Reading a nanobody interface on GrpE, edit by edit

The residue that stands out at this site is a leucine, an oily side chain on a helix surrounded by acidic neighbours. It belongs to the target, the nucleotide exchange factor GrpE from Sphingomonadaceae, and the binder is a 126-residue nanobody.

Target sequence: MNHNDNPRKEYQTPANIVSDEKLDHETKMELLESWKADLQSMKDANAEGSEEDPDSAKREESLSDEMLLVNKAIETLQDKANN

Starting nanobody: QVQLQESGGGLVQAGGSLRLSCAASGSTSSIKTMGWYRQAPGKEREFVAGINSDGDTAYADSVKGRFTISRDNAKNTVYLQMNSLKPEDTAVYYCAVSSLFSERVDIVFRYLRLYWGQGTQVTVSS

This is the structural model for those sequences.
Amino acid sequence: MNHNDNPRKEYQTPANIVSDEKLDHETKMELLESWKADLQSMKDANAEGSEEDPDSAKREESLSDEMLLVNKAIETLQDKANN
Amino acid sequence: QVQLQESGGGLVQAGGSLRLSCAASGSTSSIKTMGWYRQAPGKEREFVAGINSDGDTAYADSVKGRFTISRDNAKNTVYLQMNSLKPEDTAVYYCAVSSLFSERVDIVFRYLRLYWGQGTQVTVSS
Repeated sequence: MNHNDNPRKEYQTPANIVSDEKLDHETKMELLESWKADLQSMKDANAEGSEEDPDSAKREESLSDEMLLVNKAIETLQDKANN
Repeated sequence: QVQLQESGGGLVQAGGSLRLSCAASGSTSSIKTMGWYRQAPGKEREFVAGINSDGDTAYADSVKGRFTISRDNAKNTVYLQMNSLKPEDTAVYYCAVSSLFSERVDIVFRYLRLYWGQGTQVTVSS
């Protein structure tokens, strides 16, 4: 089972994965992709179960902001590989 | 893709020892992290020990000092030496491997996808 914790518990921000010298490039990418997948699952669950919940829009905005940080970290790693 | 074969399980009296082996075959050139999980009857699968291709290790607190993980990179084989066995160590032990690497071996096991073996039974009698 890979029903484990979201990497956010370990790293707090996606940028910390990029800067972690204990990880190789492939592992950094897989951690960020796992973080991204977890966020998408949370966004899907928030959208499906919470149409009457006024806090649902705040959670969606927060999740989208975090997704942006993950995507920026992924772009950073891809740019380094191309240089 | 990767095929995993565990061996070395069996029945042993408390205080005894067993050595588990897991041989990987198939597309093994990318395997960087190997380790073991176990599942006791009625419980969730739990991490036991892991080792990466550089020899860094991680252990569950419940087995530290009693279990030792090692690997033979040329044979793509991971071993678990289990000493001072207790009845609570009774479980099916599963080999797990990954192409991913961290100096902190537990990161791979906690957050990333693993390939699993079929398991080998270990039974520790009192």

Every structure and outcome here is a computed prediction, not a laboratory measurement. Numbering is sequential along each chain, with no antibody scheme.

That leucine is the target's L31. Its helical neighbours include E26, T27 and E30, with E10 on another helix and D5, K22 and D24 in loops. The nanobody engages them mostly through CDR3, where the edits lie unless noted.

The first design makes S99R, and predicted affinity increases. The serine only grazes the target's E26, whereas arginine lies against it and forms salt bridges with E26 and E30. A long, positive side chain seems well suited to this acidic helix face. This becomes the running best.

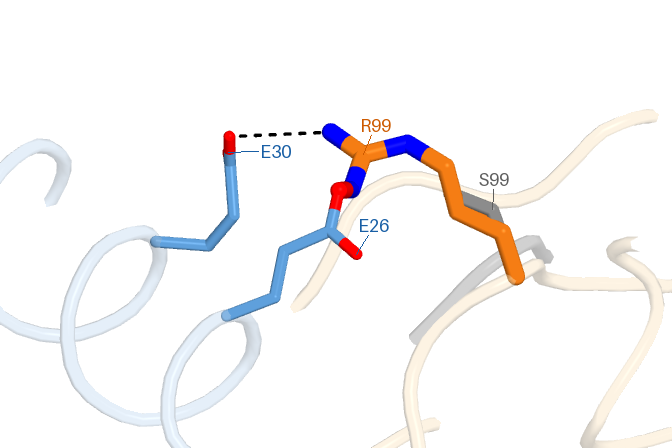
S99R beside the target's E26 and E30, with the old side chain gray, the new one orange and target residues blue. Dashes in these pictures mark polar contacts in a single prediction; the text follows the consensus of the predictions, so the two can differ.

Combining R99K with L100P brings a large predicted loss. The arginine's salt bridges and the leucine's packing on the target's E26, T27 and E30 give way to a complex that cannot be modelled reliably. Proline restricts the backbone and could distort the loop, but this pair cannot assign blame.

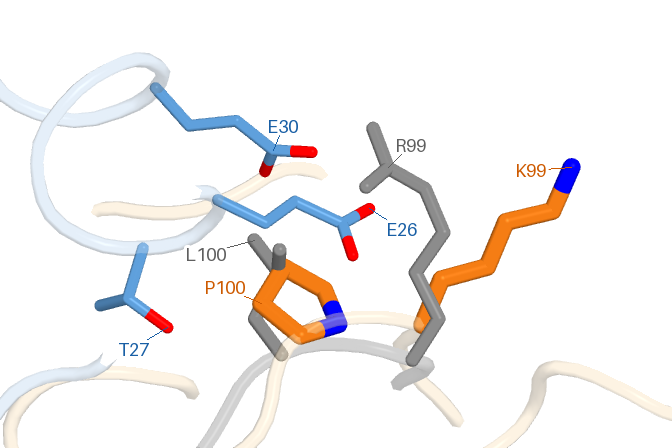
R99K and L100P with the target's E26, T27 and E30.

With L112Y, predicted affinity decreases sharply. The leucine rests on the target's E30 and L31, while the tyrosine version finds no dependable placement. The larger, rigid ring may not fit there.

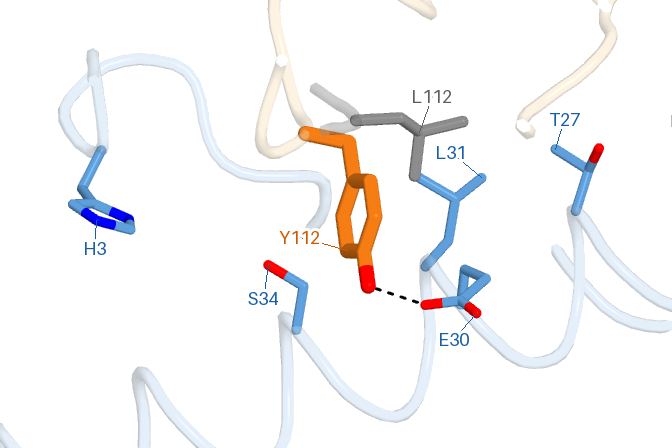
L112Y near the target's T27, E30 and L31.

Y111H gives a predicted loss. Tyrosine covers the target's D5, N6, P7, E10 and L31 and hydrogen bonds to E10. With histidine the binding arrangement is uncertain, perhaps because a smaller, polar ring makes a poor partner for L31.

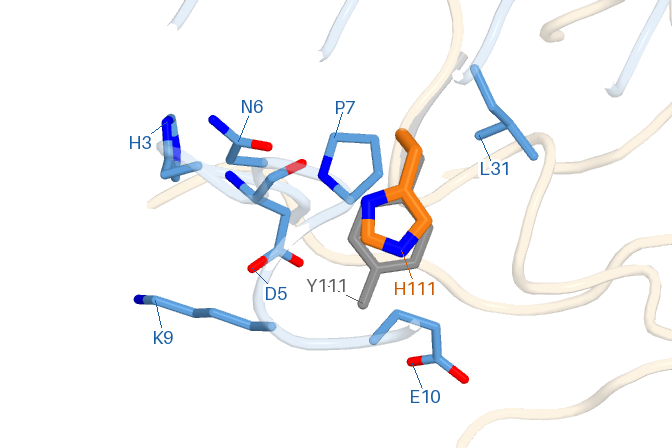
Y111H among the target's D5, N6, P7, E10 and L31.

Next come F101W and I107V together, and predicted affinity decreases. Tryptophan keeps the backbone hydrogen bond to the target's T27 and adds packing on L23 and D24. Valine still reaches L31 but loses isoleucine's contact with E10. The binder's S102 and R104 also gain polar contacts, so the contact changes do not readily explain the result.

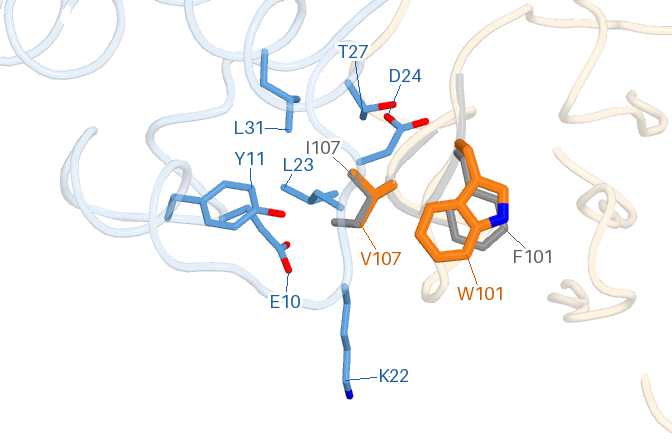
F101W and I107V with the target's E10, L23, D24, T27 and L31.

A large predicted loss follows S102K with R104Y. The serine sits just within reach of the target's K22 and L23, and the arginine packs on K22 and pairs with E10. The variant has no trustworthy pose. Placing a lysine near the target's K22 may be unfavorable, though either edit could be responsible.

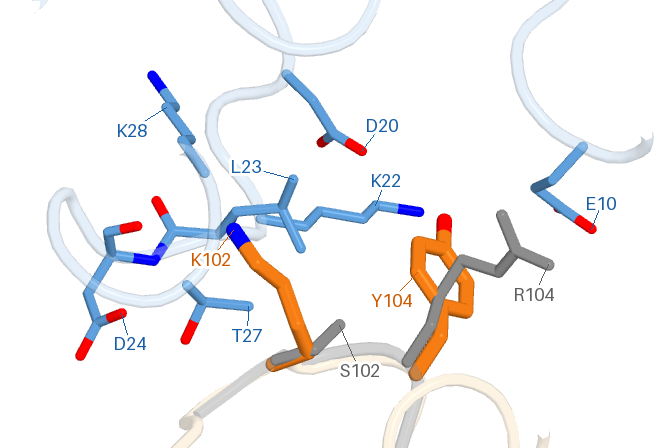
S102K and R104Y laid onto the earlier design's pose, near the target's E10, K22 and L23.

Predicted affinity decreases with F101N. Phenylalanine bonds to the target's T27 through its backbone, which asparagine could also do, yet the complex becomes uncertain. The ring may help shape the loop, although the contacts do not show this.

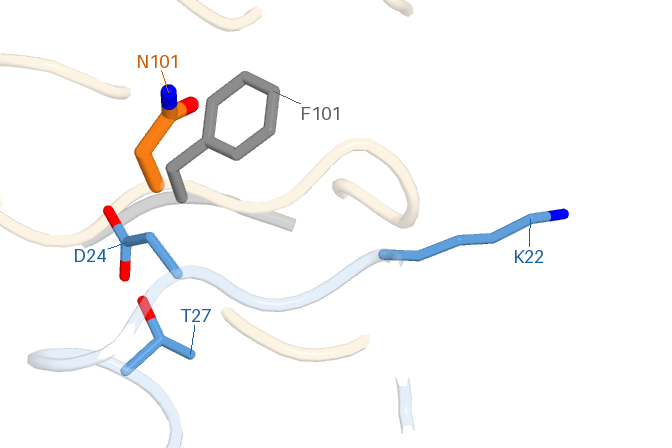
F101N near the target's K22, D24 and T27.

R99K paired with R110K leaves predicted affinity about the same. K99 keeps the salt bridge to the target's E26 but not E30. R110 has a salt bridge and a backbone hydrogen bond with the target's D5, whereas K110 merely brushes H3 and D5. Since lysine is tolerated at 99 here, proline is the likelier cause of the earlier loss. The running best still carries only S99R.

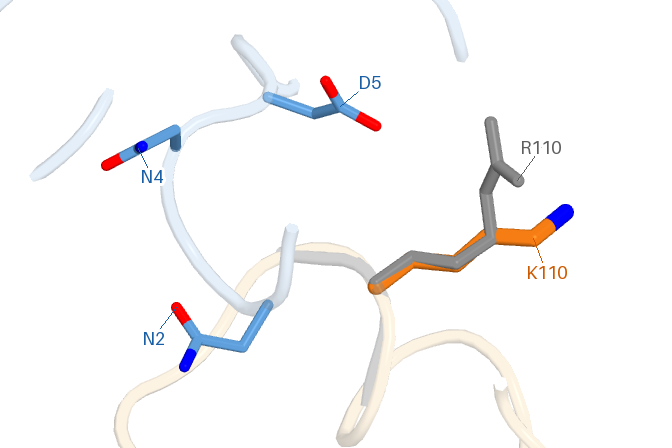
R110K beside the target's N2, N4 and D5.

S102T produces a large predicted loss. Serine hardly contacts the target's K22 and L23, but one extra methyl group leaves the model without a reliable pose. Both replacements at 102 are bigger than serine, so space or loop geometry may be limiting.

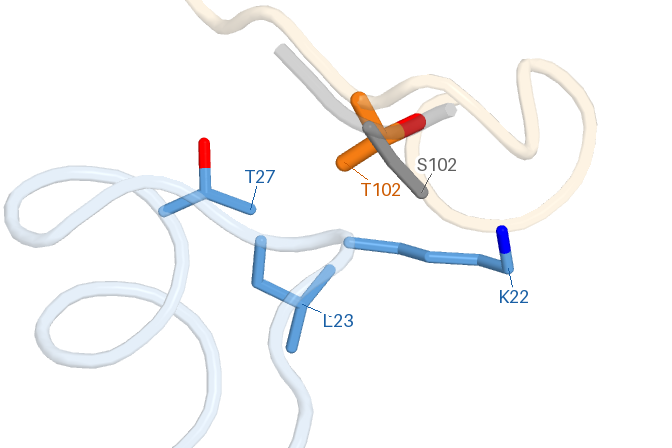
S102T near the target's K22, L23 and T27.

With R104D and Y111L, predicted affinity increases greatly. Aspartate gives up arginine's salt bridge to the target's E10 and only skims K22. Leucine retains packing on D5, N6, E10 and L31, without tyrosine's P7 contact or hydrogen bond to E10. The binder's I107 also leaves L31. These lost contacts do not explain the gain, though leucine may fit more comfortably against L31. Both edits join the running best.

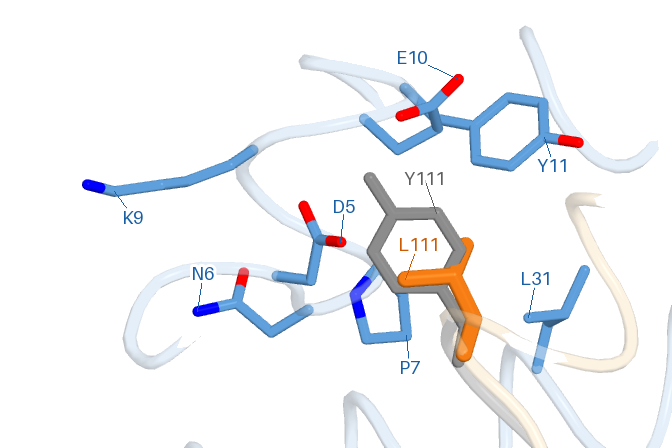
Y111L among the target's D5, N6, P7, E10 and L31.

The reversal L111Y, with D104 retained, gives a large predicted loss. Tyrosine recovers its P7 contact and E10 hydrogen bond on the target, but the binder's I107 loses E10 and R110 loses its salt bridge to D5. The ring may be displacing its neighbours. Leucine therefore matters in this background, and R104D alone does not account for the preceding gain.

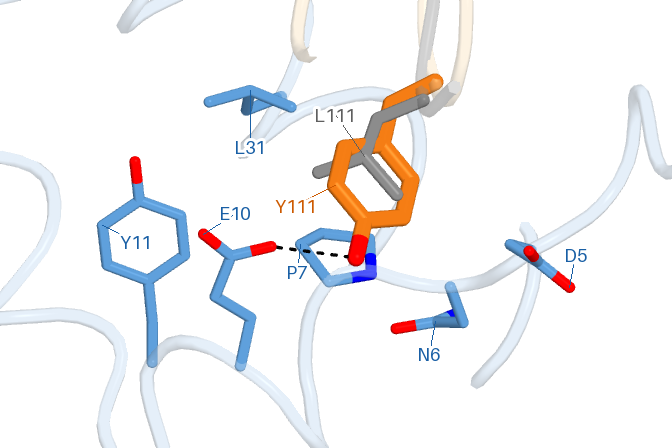
L111Y with the target's D5, N6, P7, E10 and L31.

L100F yields a predicted gain. Phenylalanine lies on the same target residues as leucine, E26, T27 and E30, while the binder's K32 adds a salt bridge to E26 and L112 adds packing on T27. A broad ring may cover this helix face better and settle the residues around it. The edit is carried forward.

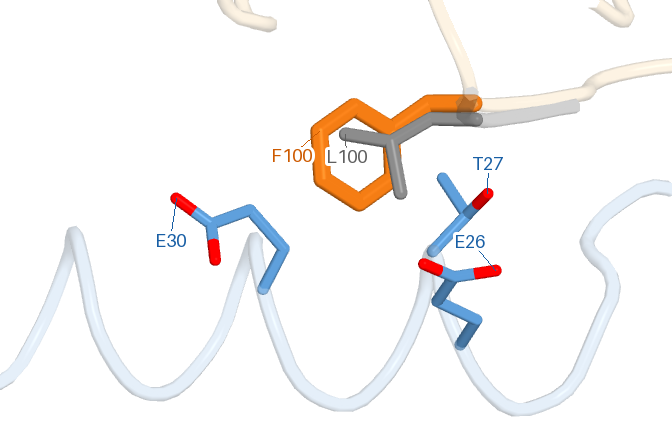
L100F against the target's E26, T27 and E30.

When L112Y is made on this running best, predicted affinity decreases steeply. Leucine touches the target's T27, E30 and L31, but tyrosine lands on D5 as the nanobody shifts. The binder's R99 trades E26 for E30, and F100 moves from E26 toward L31. This again suggests too little room for tyrosine.

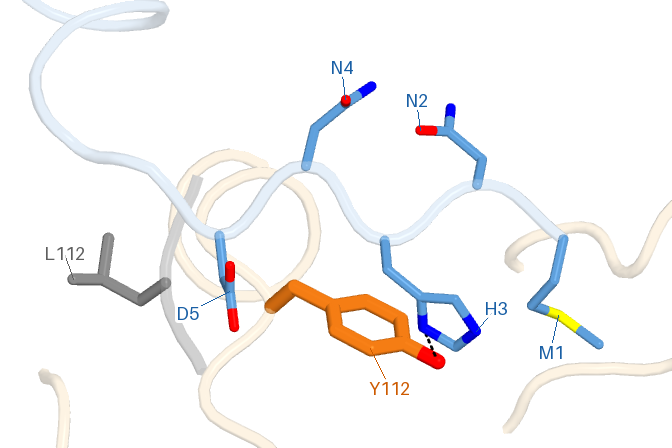
L112Y with the old binder laid onto the new pose, near the target's H3, N4 and D5.

F101L plus R110S results in a large predicted loss. By now F101 packs on the target's D24 besides bonding to T27, and R110 forms salt bridges with D5 and E10. No convincing pose remains after the edits. Removing either the ring or the positive charge could matter, and the two effects are not separated.

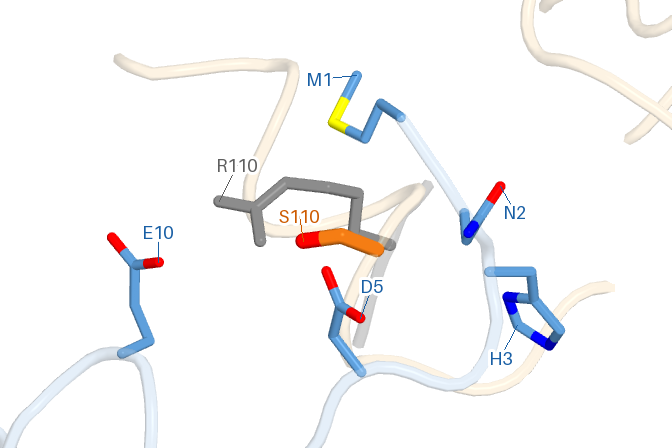
R110S near the target's H3, D5 and E10.

In CDR1, K32Y makes predicted affinity decrease markedly. Lysine forms salt bridges with the target's D24 and E26, whereas neutral tyrosine holds no lasting contact. The nanobody shifts and its R99 lets go of E26, suggesting that the lysine's charge anchors this edge.

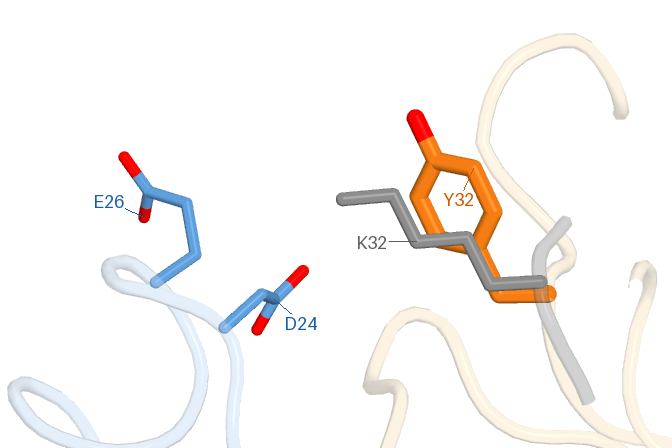
K32Y beside the target's D24 and E26.

For L111V, the outcome is a large predicted loss. Valine keeps the target's E10 and L31 but loses leucine's contacts with D5 and N6. The binder's R110 also leaves D5, while F109 and L114 pick up the target's H3. Valine is probably too short to span the patch.

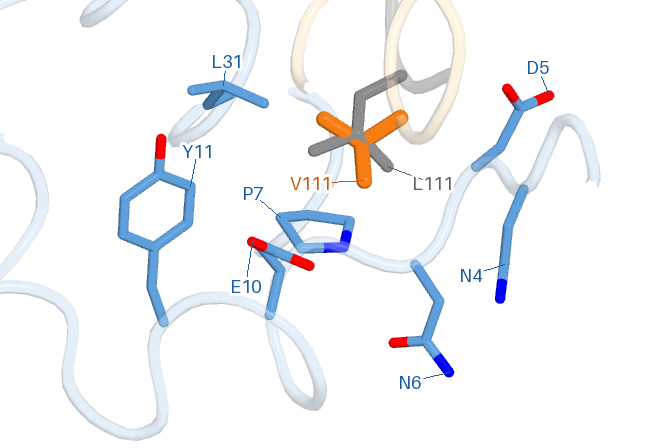
L111V among the target's D5, N6, E10 and L31.

The best design overall carries S99R, L100F, R104D and Y111L, with a confidently modelled interface and a large predicted gain over the start.

Final nanobody: QVQLQESGGGLVQAGGSLRLSCAASGSTSSIKTMGWYRQAPGKEREFVAGINSDGDTAYADSVKGRFTISRDNAKNTVYLQMNSLKPEDTAVYYCAVSRFFSEDVDIVFRLLRLYWGQGTQVTVSS

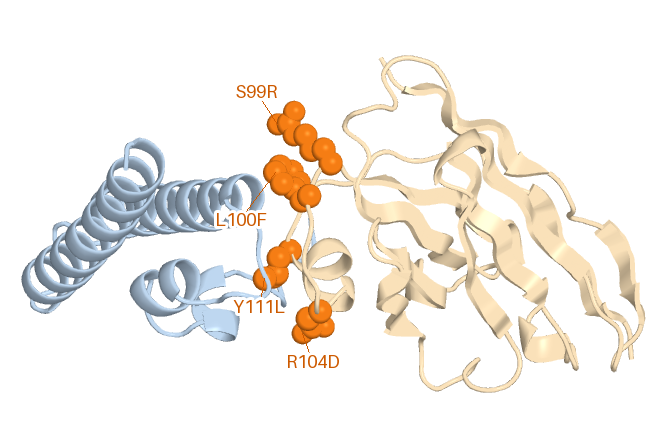
The final complex, with the target pale blue, the binder pale orange and side chains that differ from the start as orange spheres.

The predictions favor a binder with a hydrophobic centre and positive charges around it. Over the target's L31, they prefer leucine at binder positions 111 and 112, with phenylalanine at 100 covering the target's E26, T27 and E30. At the rim, the binder's K32 pairs with D24 and E26, R99 with E26, and R110 with D5 and E10, although lysines at 99 and 110 are tolerated together. The binder's F101 and E103 add backbone hydrogen bonds to the target's T27 and K22, and its I107 packs on E10. D104 is retained without a demonstrated benefit of its own.

The predictions argue against tyrosine at binder positions 32 and 112, tyrosine, histidine or valine at 111, asparagine at 101, and probably proline at 100 or anything larger than serine at 102. Extra contacts alone do not bring a predicted gain here, and a side chain seems to do best when it fits without disturbing its neighbours.